# Side-chain swaps in a nanobody against a bacterial toxin

The target, a bacterial toxin or one domain of it: MSRADFTVVLSELAALDLADILQYTLEQWGERQMNLYAAKLNRGVRQLAANPQLGKPREDWFPGCRCFPVEHHLALYAVVEHEVRIARFFHERVDVPRHLP

The starting nanobody, numbered sequentially along its chain: DVQLVESGGGLVQPGGSLRLSCAASGRKIRFFAVGWFRQAPGKAREFVVAIDGNGKTEDAVSLEGRFTISRDNAKNTVYLQINSLRPEDTAVYYCASLVLWFVDDVSSERQYNYWGQGTLVTVSS

This is the structural model for those sequences.
């Protein structure tokens, strides 16, 4: 019997990060590629909902932080109660500490 | 950053129909899911229907398909068509948005980042 997946909640900034990623992908590669990339990102988020411990701990970035690579991006998140709270999506080459408050 | 403005509410007779609009600005809604919620006087706000960036819809089963959502990306606007109106549909209707591709439960209002001010629908016999 599988356990119920964790609820995924996006911060305002994470939602804007995703919108920017999809807009960029649309502009560079067209709607088909944007949709394919969106599906891949969603699959990675689904993996976190099913197993929130997949990401590596990064307490040095913020308390409770975990990071999980999805395609060419990193999802930064924390697990609180039965929620995966995604704080940001950064490109994999971003120097994360320089982009955190 | 994203602003949502509902319109189209009003007084309608039972059995009638009404179309609500949710005009968005600040960002293109094609990258967001948009949902409609409603709140009757003295009751908790409840999920009505949502549409994702790919056009897939989900509605509350208890509403029996009387509520249909559609999106016009060129006008950056989402519509809610309400058919076979009943007195119990009287409520303030809110539109809200979230990035749907990445979350499970579009019926949970806490998933939504941006909310409109609401538009009142009154169904009187």
């Amino acid at each position: 019997m599988s356990r119920a997946d964790f609820t995924v909640v996006l911060s305002e900034l994470a939602a804007l990060d995703l919108a920017d990623i999809l807009q960029y992908t649309l502009e560079q590669w067209g709607e088909r590629q944007m949709n394919l990339y969106a599906a891949k990102l969603n699959r990675g988020v689904r993996q976190l909902a099913a197993n929130p411990q997949l990401g590596k701990p990064r307490e040095d970035w913020f308390p409770g932080c975990r990071c999980f690579p999805v395609e060419h991006h990193l999802a930064l998140y924390a697990v609180v109660e039965h929620e995966v709270r995604i704080a940001r999506f950064f490109h994999e080459r971003v120097d994360v500490p320089r982009h955190l408050p | 950053d994203v602003q949502l403005v509902e319109s189209g509410g009003g007084l309608v007779q039972p059995g009638g129909s009404l179309r609500l609009s949710c005009a968005a600005s600040g960002r293109k809604i094609r990258f967001f899911a948009v949902g409609w919620f409603r709140q009757a006087p003295g009751k908790a706000r409840e999920f009505v229907v949502a549409i994702d960036g790919n056009g897939k819809t989900e509605d509350a089963v208890s509403l029996e398909g009387r509520f249909t959502i559609s999106r016009d990306n060129a006008k950056n606007t989402v519509y809610l068509q309400i058919n076979s109106l009943r007195p119990e549909d009287t409520a303030v209707y809110y539109c809200a948005s979230l990035v749907l591709w990445f979350v499970d439960d579009v019926s949970s209002e806490r998933q939504y980042n941006y909310w409109g001010q609401g538009t009142l629908v009154t169904v009187s016999s």

All structures and binding outcomes described here come from computer prediction, not from measurement.

## F to L at position 31

Q: How does the binder fare with F to L at position 31, in CDR1?

A: This variant is a better predicted binder and becomes the current lead. F31 lies against the target's helical residues L22, Q23, L26 and M34, and leucine keeps all but L26. Binder R27 also gains a hydrogen bond to target Q23, though some packing is lost elsewhere. The smaller hydrophobic side chain may let the loop settle more comfortably.

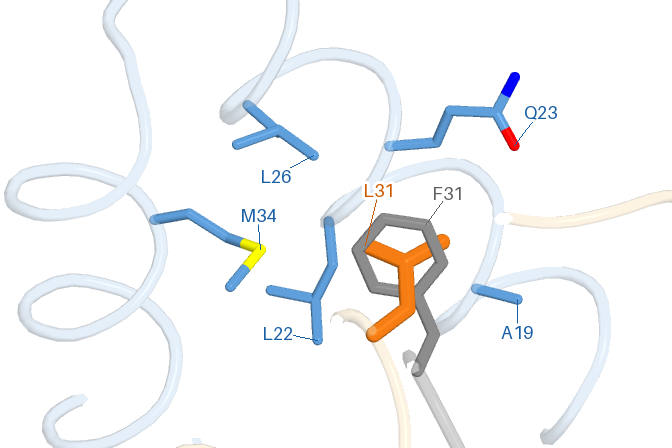
F to L at position 31 near target L22, Q23, L26 and M34, with the old side chain gray, the new one orange and target residues blue. Only one of the repeated predictions is pictured each time, with dashes for its possible hydrogen bonds; the discussion ignores those that don't recur across predictions.

## V to L at position 99

Q: What comes of V to L at position 99, in CDR3?

A: The variant ranks lower, so valine stays. Leucine keeps valine's contacts with target A15 and L18 and adds A19. However, binder Q111 loses its hydrogen bond to the backbone of target V8, and binder N113 leaves target A15. In this setting, the extra bulk may shift the far end of CDR3.

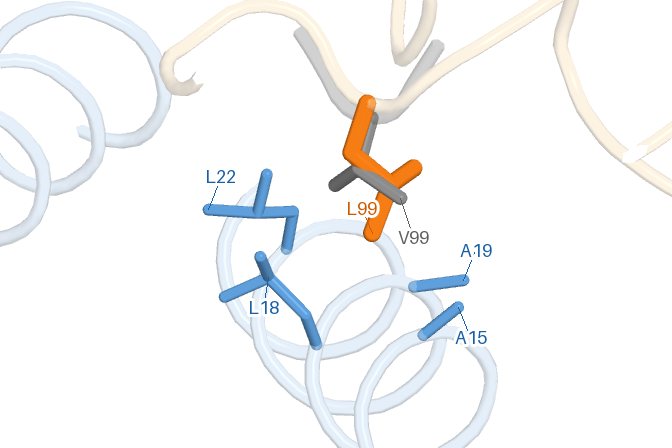
V to L at position 99, with target A15, L18, A19 and L22.

## L to G at position 100, F to I at position 102, Y to N at position 114

Q: What if CDR3 takes L to G at position 100, F to I at position 102 and Y to N at position 114 together?

A: The ranking is about the same, and the current lead stands. Position 100 only grazes the target with either residue. I102 keeps phenylalanine's contact with target V45 and adds L18 and L41, while N114 loses tyrosine's faint touch on target A15 and L16. Gains and losses may cancel, but the swaps cannot be judged separately.

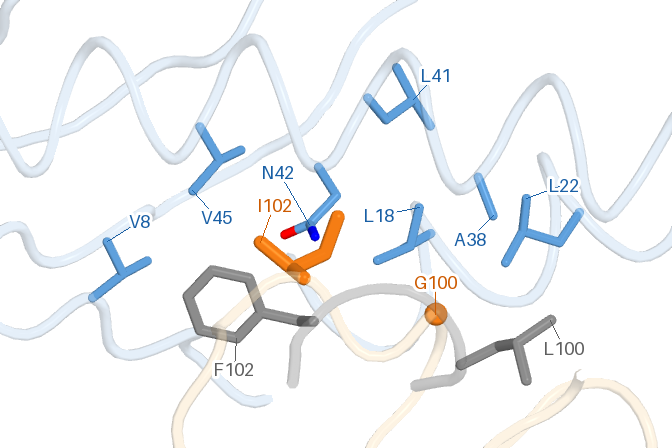
F to I at position 102 and L to G at position 100, with target L18, L22, L41 and V45.

## R to E at position 110

Q: What does R to E at position 110, in CDR3, do?

A: The predicted effect is negative, and arginine is kept. R110 forms a salt bridge with E83 on a target strand, although it also sits near the target's positive R85. Glutamate finds no lasting contact. Pairing with E83 apparently matters more than escaping the repulsion from R85.

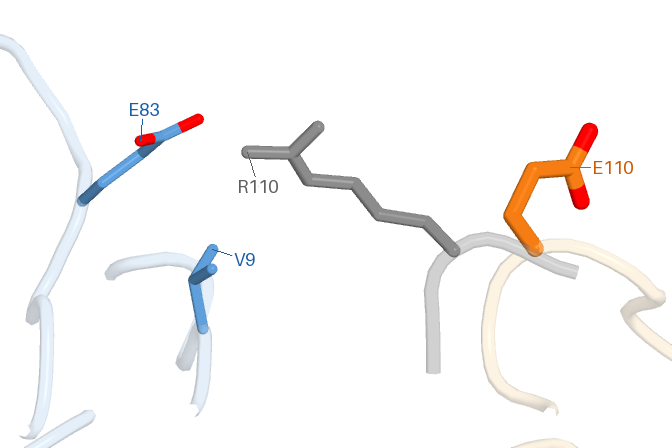
R to E at position 110, with target V9 and E83.

## G to R at position 53

Q: How does G to R at position 53, in CDR2, compare?

A: The calculation favors this swap, and the variant takes over as the current lead. Glycine has no side chain to offer, whereas arginine reaches a target helix and hydrogen-bonds to N35. In CDR3, binder L100 gains packing against target A38, and binder F102 gains contact with target L10 and a backbone hydrogen bond to N42. A foothold for CDR2 may help seat the neighboring loop.

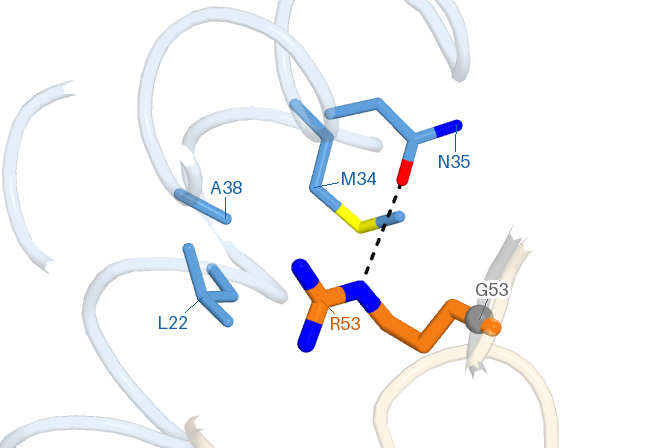
G to R at position 53, with target M34, N35 and A38.

## R to S at position 30

Q: What follows from R to S at position 30, in CDR1?

A: The predicted effect is roughly neutral, and the swap is not carried forward. R30 rests on target L26 and forms a salt bridge with target E31, both of which serine only brushes. Meanwhile, binder L31 picks up L26 and binder N73 hydrogen-bonds to E31, which may make up for the loss.

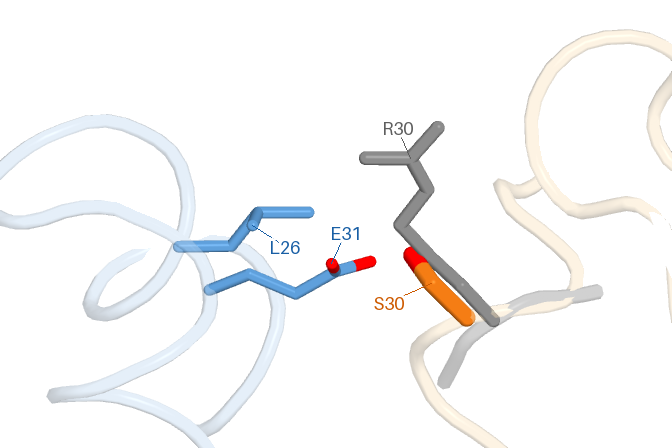
R to S at position 30, with target L26 and E31.

## R to K at position 53

Q: What is the result of R to K at position 53?

A: This variant is expected to be a weaker binder, so R53 remains. Lysine keeps the positive charge but loses the hydrogen bond to target N35, making only glancing contact with M34, N35 and A38. Charge alone seems insufficient, and arginine's longer reach and broad, flat tip probably matter.

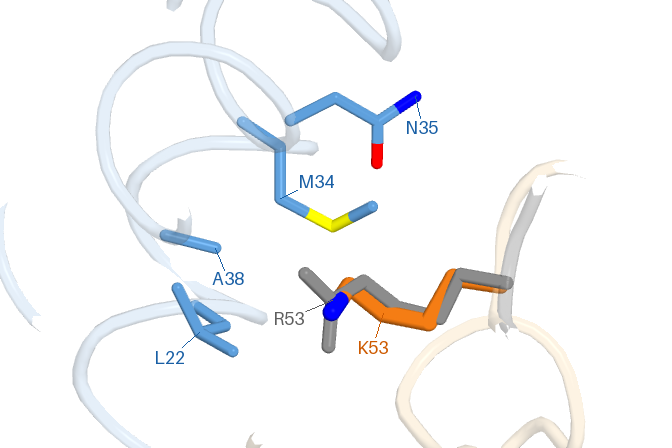
R to K at position 53, with target M34, N35 and A38.

## V to I at position 103

Q: How does V to I at position 103, in CDR3, turn out?

A: It ranks about level with the current lead, which is retained. Valine skims target V8 and R46, and the longer isoleucine settles against R46. That gain may be offset as binder V99 leaves target A19 and binder F102 loses its backbone hydrogen bond to target N42.

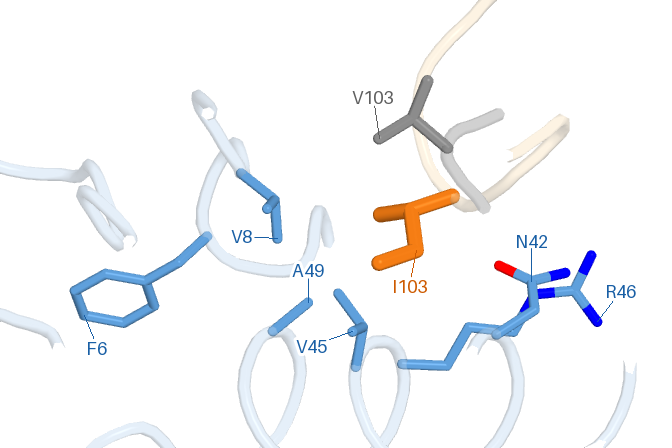
V to I at position 103, with target V8, N42, V45 and R46.

## R to H at position 27

Q: What happens with R to H at position 27, in CDR1?

A: The variant is a poorer predicted binder and is set aside. R27 lies against target A19, forms a salt bridge with D20 and hydrogen-bonds to Q23. Histidine still contacts these residues, but the salt bridge becomes a hydrogen bond and the bond to Q23 becomes simple packing. Being shorter and mostly uncharged, it probably suits the acidic D20 less well.

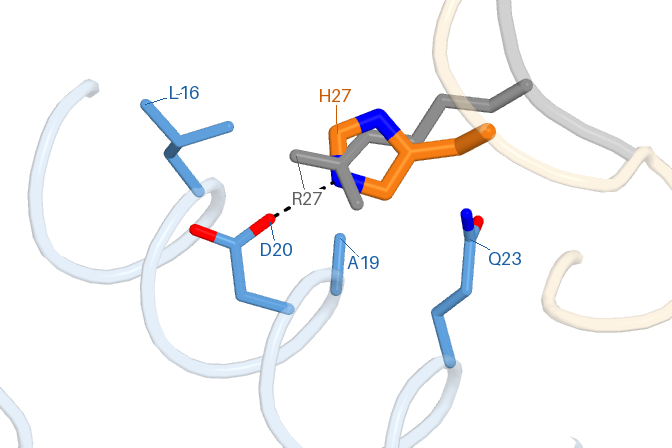
R to H at position 27, with target A19, D20 and Q23.

## V to L at position 99, alongside R53

Q: How does V to L at position 99 fare in a binder that now carries R53?

A: The variant ranks far higher and becomes the current lead. Valine here contacts target L18, A19 and L22, while leucine spans L10, A15, L18 and A19, linking strand and helix. Binder L100 also reaches target L10, and binder R53 trades its hydrogen bond to target N35 for packing on A38.

This swap ranked lower earlier, when the only other difference was glycine at position 53. R53 may position the binder so that leucine fits, a reminder that a swap's value depends on the rest of the sequence.

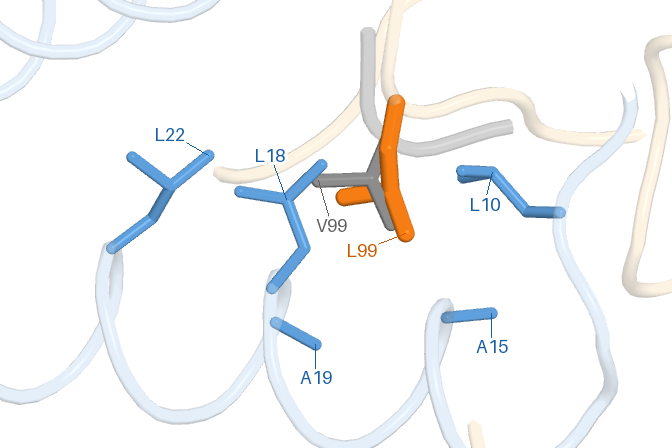
V to L at position 99, with target L10, A15, L18 and A19.

## L to V at position 31, L to K at position 100, N to D at position 113

Q: What comes of combining L to V at position 31, L to K at position 100 and N to D at position 113?

A: The combination is strongly disfavored by the calculation and is dropped. In the current lead, binder L31 contacts target L22, Q23 and L26, binder L100 sits among target L10, L18, N42 and V45, and binder N113 meets target A15. The variant cannot be placed reliably on the target, so its contacts are unknown. Putting lysine in largely hydrophobic surroundings is a plausible cost, but no single swap can be blamed.

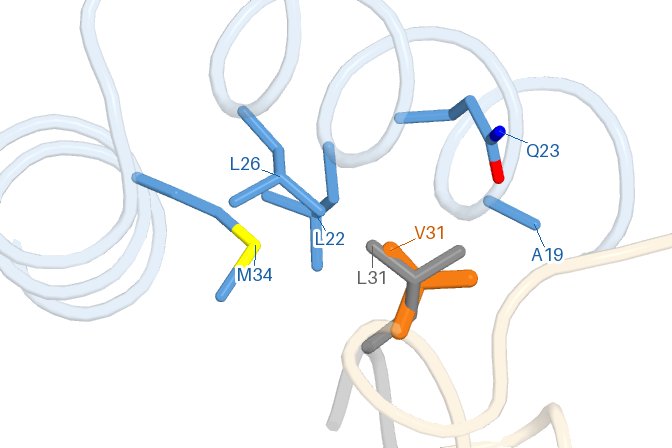
L to V at position 31, with target L22, Q23 and L26.

## Y to W at position 114

Q: What does Y to W at position 114, in CDR3, bring?

A: Predicted binding is essentially unchanged, and tyrosine stays. The larger ring turns a light touch on target A15 and L16 into real packing, while binder R27 loses its hydrogen bond to the backbone of target A19. More surface contact here brings no clear net benefit.

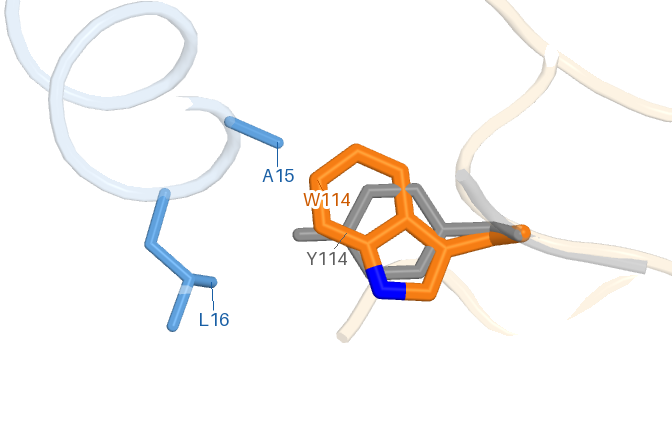
Y to W at position 114, with target A15 and L16.

## F to N at position 32

Q: How does the binder respond to F to N at position 32, in CDR1?

A: The variant is expected to be a much weaker binder, so F32 is kept. The phenyl ring covers target A19, whereas the small, polar asparagine holds no contact. Binder R27 also loses its hydrogen bonds to target A19 and Q23, and binder R30 leaves target L26. New CDR3 contacts do not compensate, suggesting that the ring supports CDR1 as a whole.

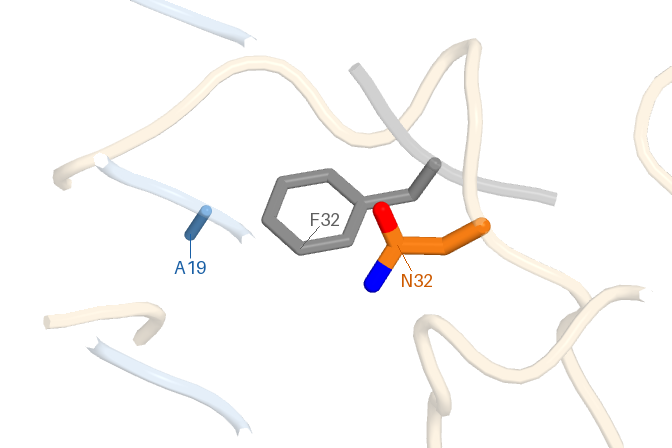
F to N at position 32, with target A19.

## R to F at position 53

Q: Where does R to F at position 53 leave the design?

A: It ranks far lower, and arginine is retained. Phenylalanine keeps the contact with target A38 and adds M34, but binder R27 loses its hydrogen bonds to target A19 and Q23, and binder L31 leaves target L26. The rigid ring may disturb how CDR1 sits. As with lysine, the replacement lacks arginine's combination of reach and a flat, polar tip.

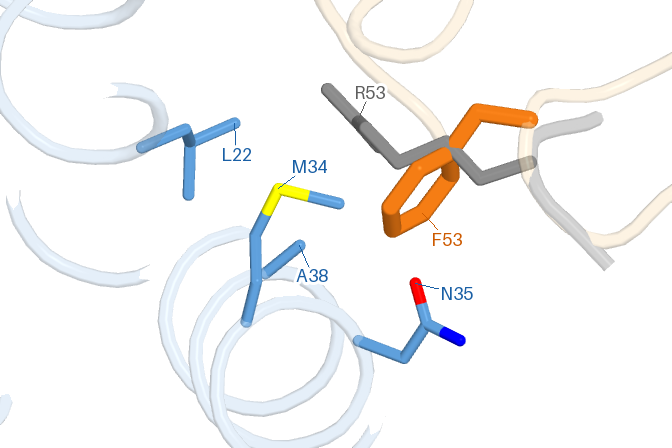
R to F at position 53, with target M34, N35 and A38.

## K to F at position 28

Q: What is the effect of K to F at position 28, in CDR1?

A: The predicted effect is strongly negative, and lysine remains. Both residues merely graze target L26, so their own contacts do not explain the drop. Binder D1, R27 and L31 lose contacts with target L16, A19 and L26, respectively, which may reflect a change in loop shape or placement.

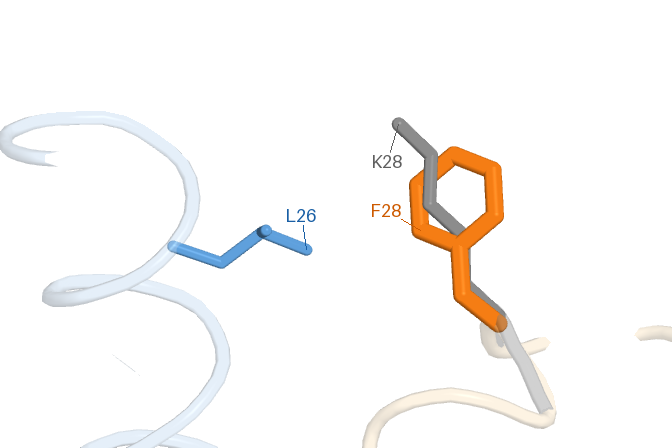
K to F at position 28, with target L26.

## N to D at position 54

Q: How does N to D at position 54, in CDR2, compare?

A: The calculation has no clear preference, and the current lead is unchanged. Asparagine and aspartate are similar in shape, and each hydrogen-bonds to target N35. That bond appears to tolerate either a neutral or a negative partner.

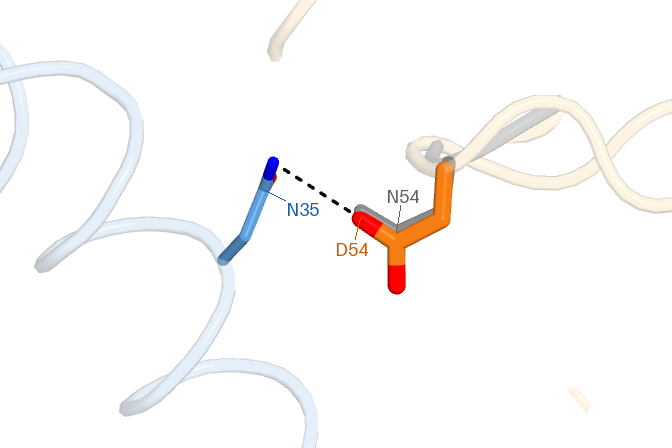
N to D at position 54, with target N35.

## R to T at position 110

Q: What comes of R to T at position 110?

A: This variant is a much poorer predicted binder and is not kept. Threonine gives up the salt bridge with target E83 and only brushes T7, and binder R53 loses its packing on target A38. Since neutral threonine and acidic glutamate both fall short, losing the long, positive partner for E83 is the likely common cause.

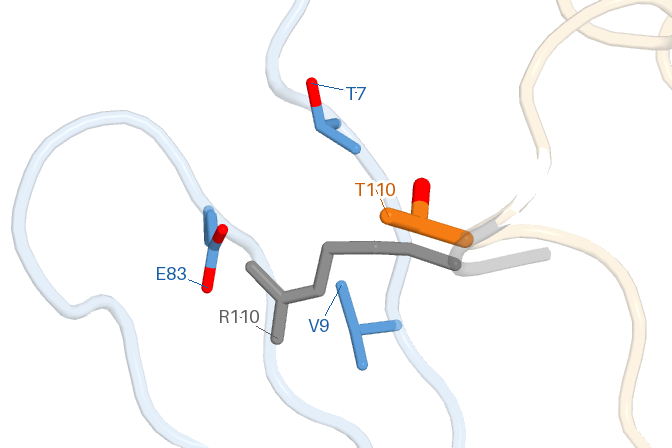
R to T at position 110, with target T7, V9 and E83.

## L to I at position 99

Q: How does L to I at position 99 fare?

A: The calculation disfavors it, so leucine stays. Isoleucine gives up target L10 and A15 and rests on L18, A19 and L22, as valine did alongside R53. Both branch close to the backbone, whereas leucine branches farther out, which may let it reach the target's strand in this setting.

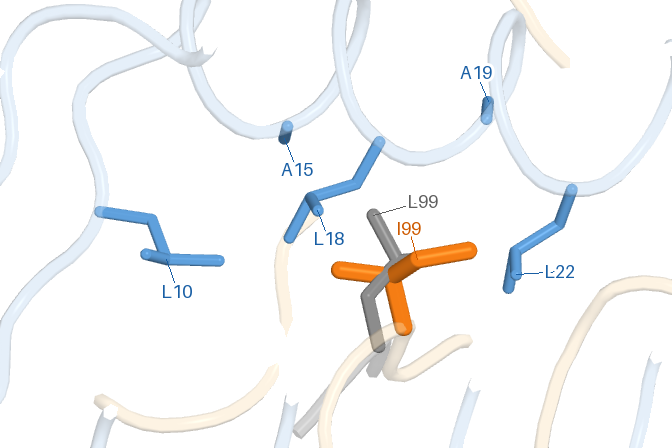
L to I at position 99, with target L10, A15, L18, A19 and L22.

## E to K at position 58, V to E at position 103, Q to V at position 111

Q: What happens when E to K at position 58, in CDR2, joins V to E at position 103 and Q to V at position 111, in CDR3?

A: The variant is expected to be a stronger binder and becomes the current lead, with all these swaps kept. Positions 58 and 103 hold no lasting target contact before or after. V111 gives up glutamine's hydrogen bond to the backbone of target V8 and only skims T7 and V8. Binder R110 gains packing on target E83, as does binder Y114 on target A15. These contacts do not clearly explain the gain, and no single swap can take the credit.

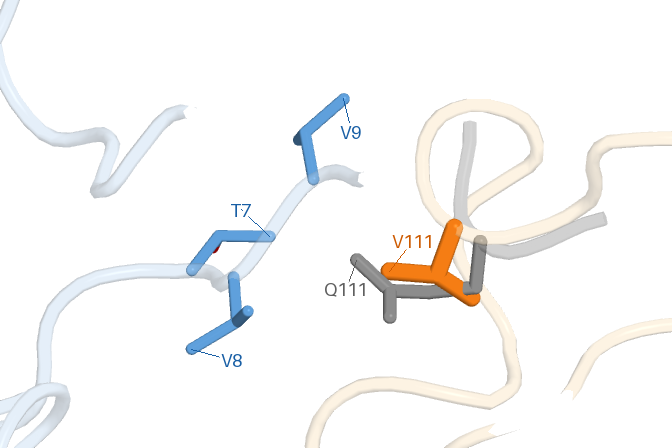
Q to V at position 111, with target T7, V8 and V9.

## The resulting design

The last variant is the best overall. It ranks far above the starting nanobody and has a confidently predicted interface. It carries F to L at position 31, G to R at position 53, E to K at position 58, V to L at position 99, V to E at position 103 and Q to V at position 111.

Its sequence: DVQLVESGGGLVQPGGSLRLSCAASGRKIRLFAVGWFRQAPGKAREFVVAIDRNGKTKDAVSLEGRFTISRDNAKNTVYLQINSLRPEDTAVYYCASLLLWFEDDVSSERVYNYWGQGTLVTVSS

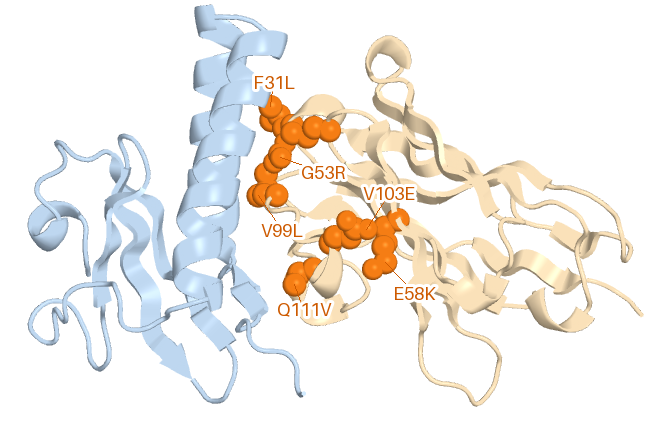
The whole final complex, with the target pale blue, the binder pale orange and side chains that differ from the start shown as orange spheres.

## What this target wants from a binder

The predictions favor a hydrophobic center in CDR3. Binder L99, L100 and F102 together cover target V8, L10, A15, L18, A19 and V45, while the backbone of binder W101 hydrogen-bonds to target N42. Position 99 does best with leucine, provided R53 is present. In CDR1, leucine is preferred to phenylalanine at position 31, against target L22 and Q23, and phenylalanine to asparagine at position 32.

Around this center, the predictions favor arginine at binder position 27 for target D20 and Q23, at position 53 near target N35 and A38, and at position 110 for target E83. Not every salt bridge matters equally, since serine can replace binder R30 with little change. Similar tolerance appears for aspartate at position 54, isoleucine at 103 and tryptophan at 114.

The calculations argue against replacing the arginines at 27, 53 and 110, even with another positive residue in the case of 53. They also disfavor a small polar residue at 32, isoleucine at 99, and phenylalanine at 28 or 53. Added local contact is not enough when it comes at the expense of the neighboring loops' hold on the target.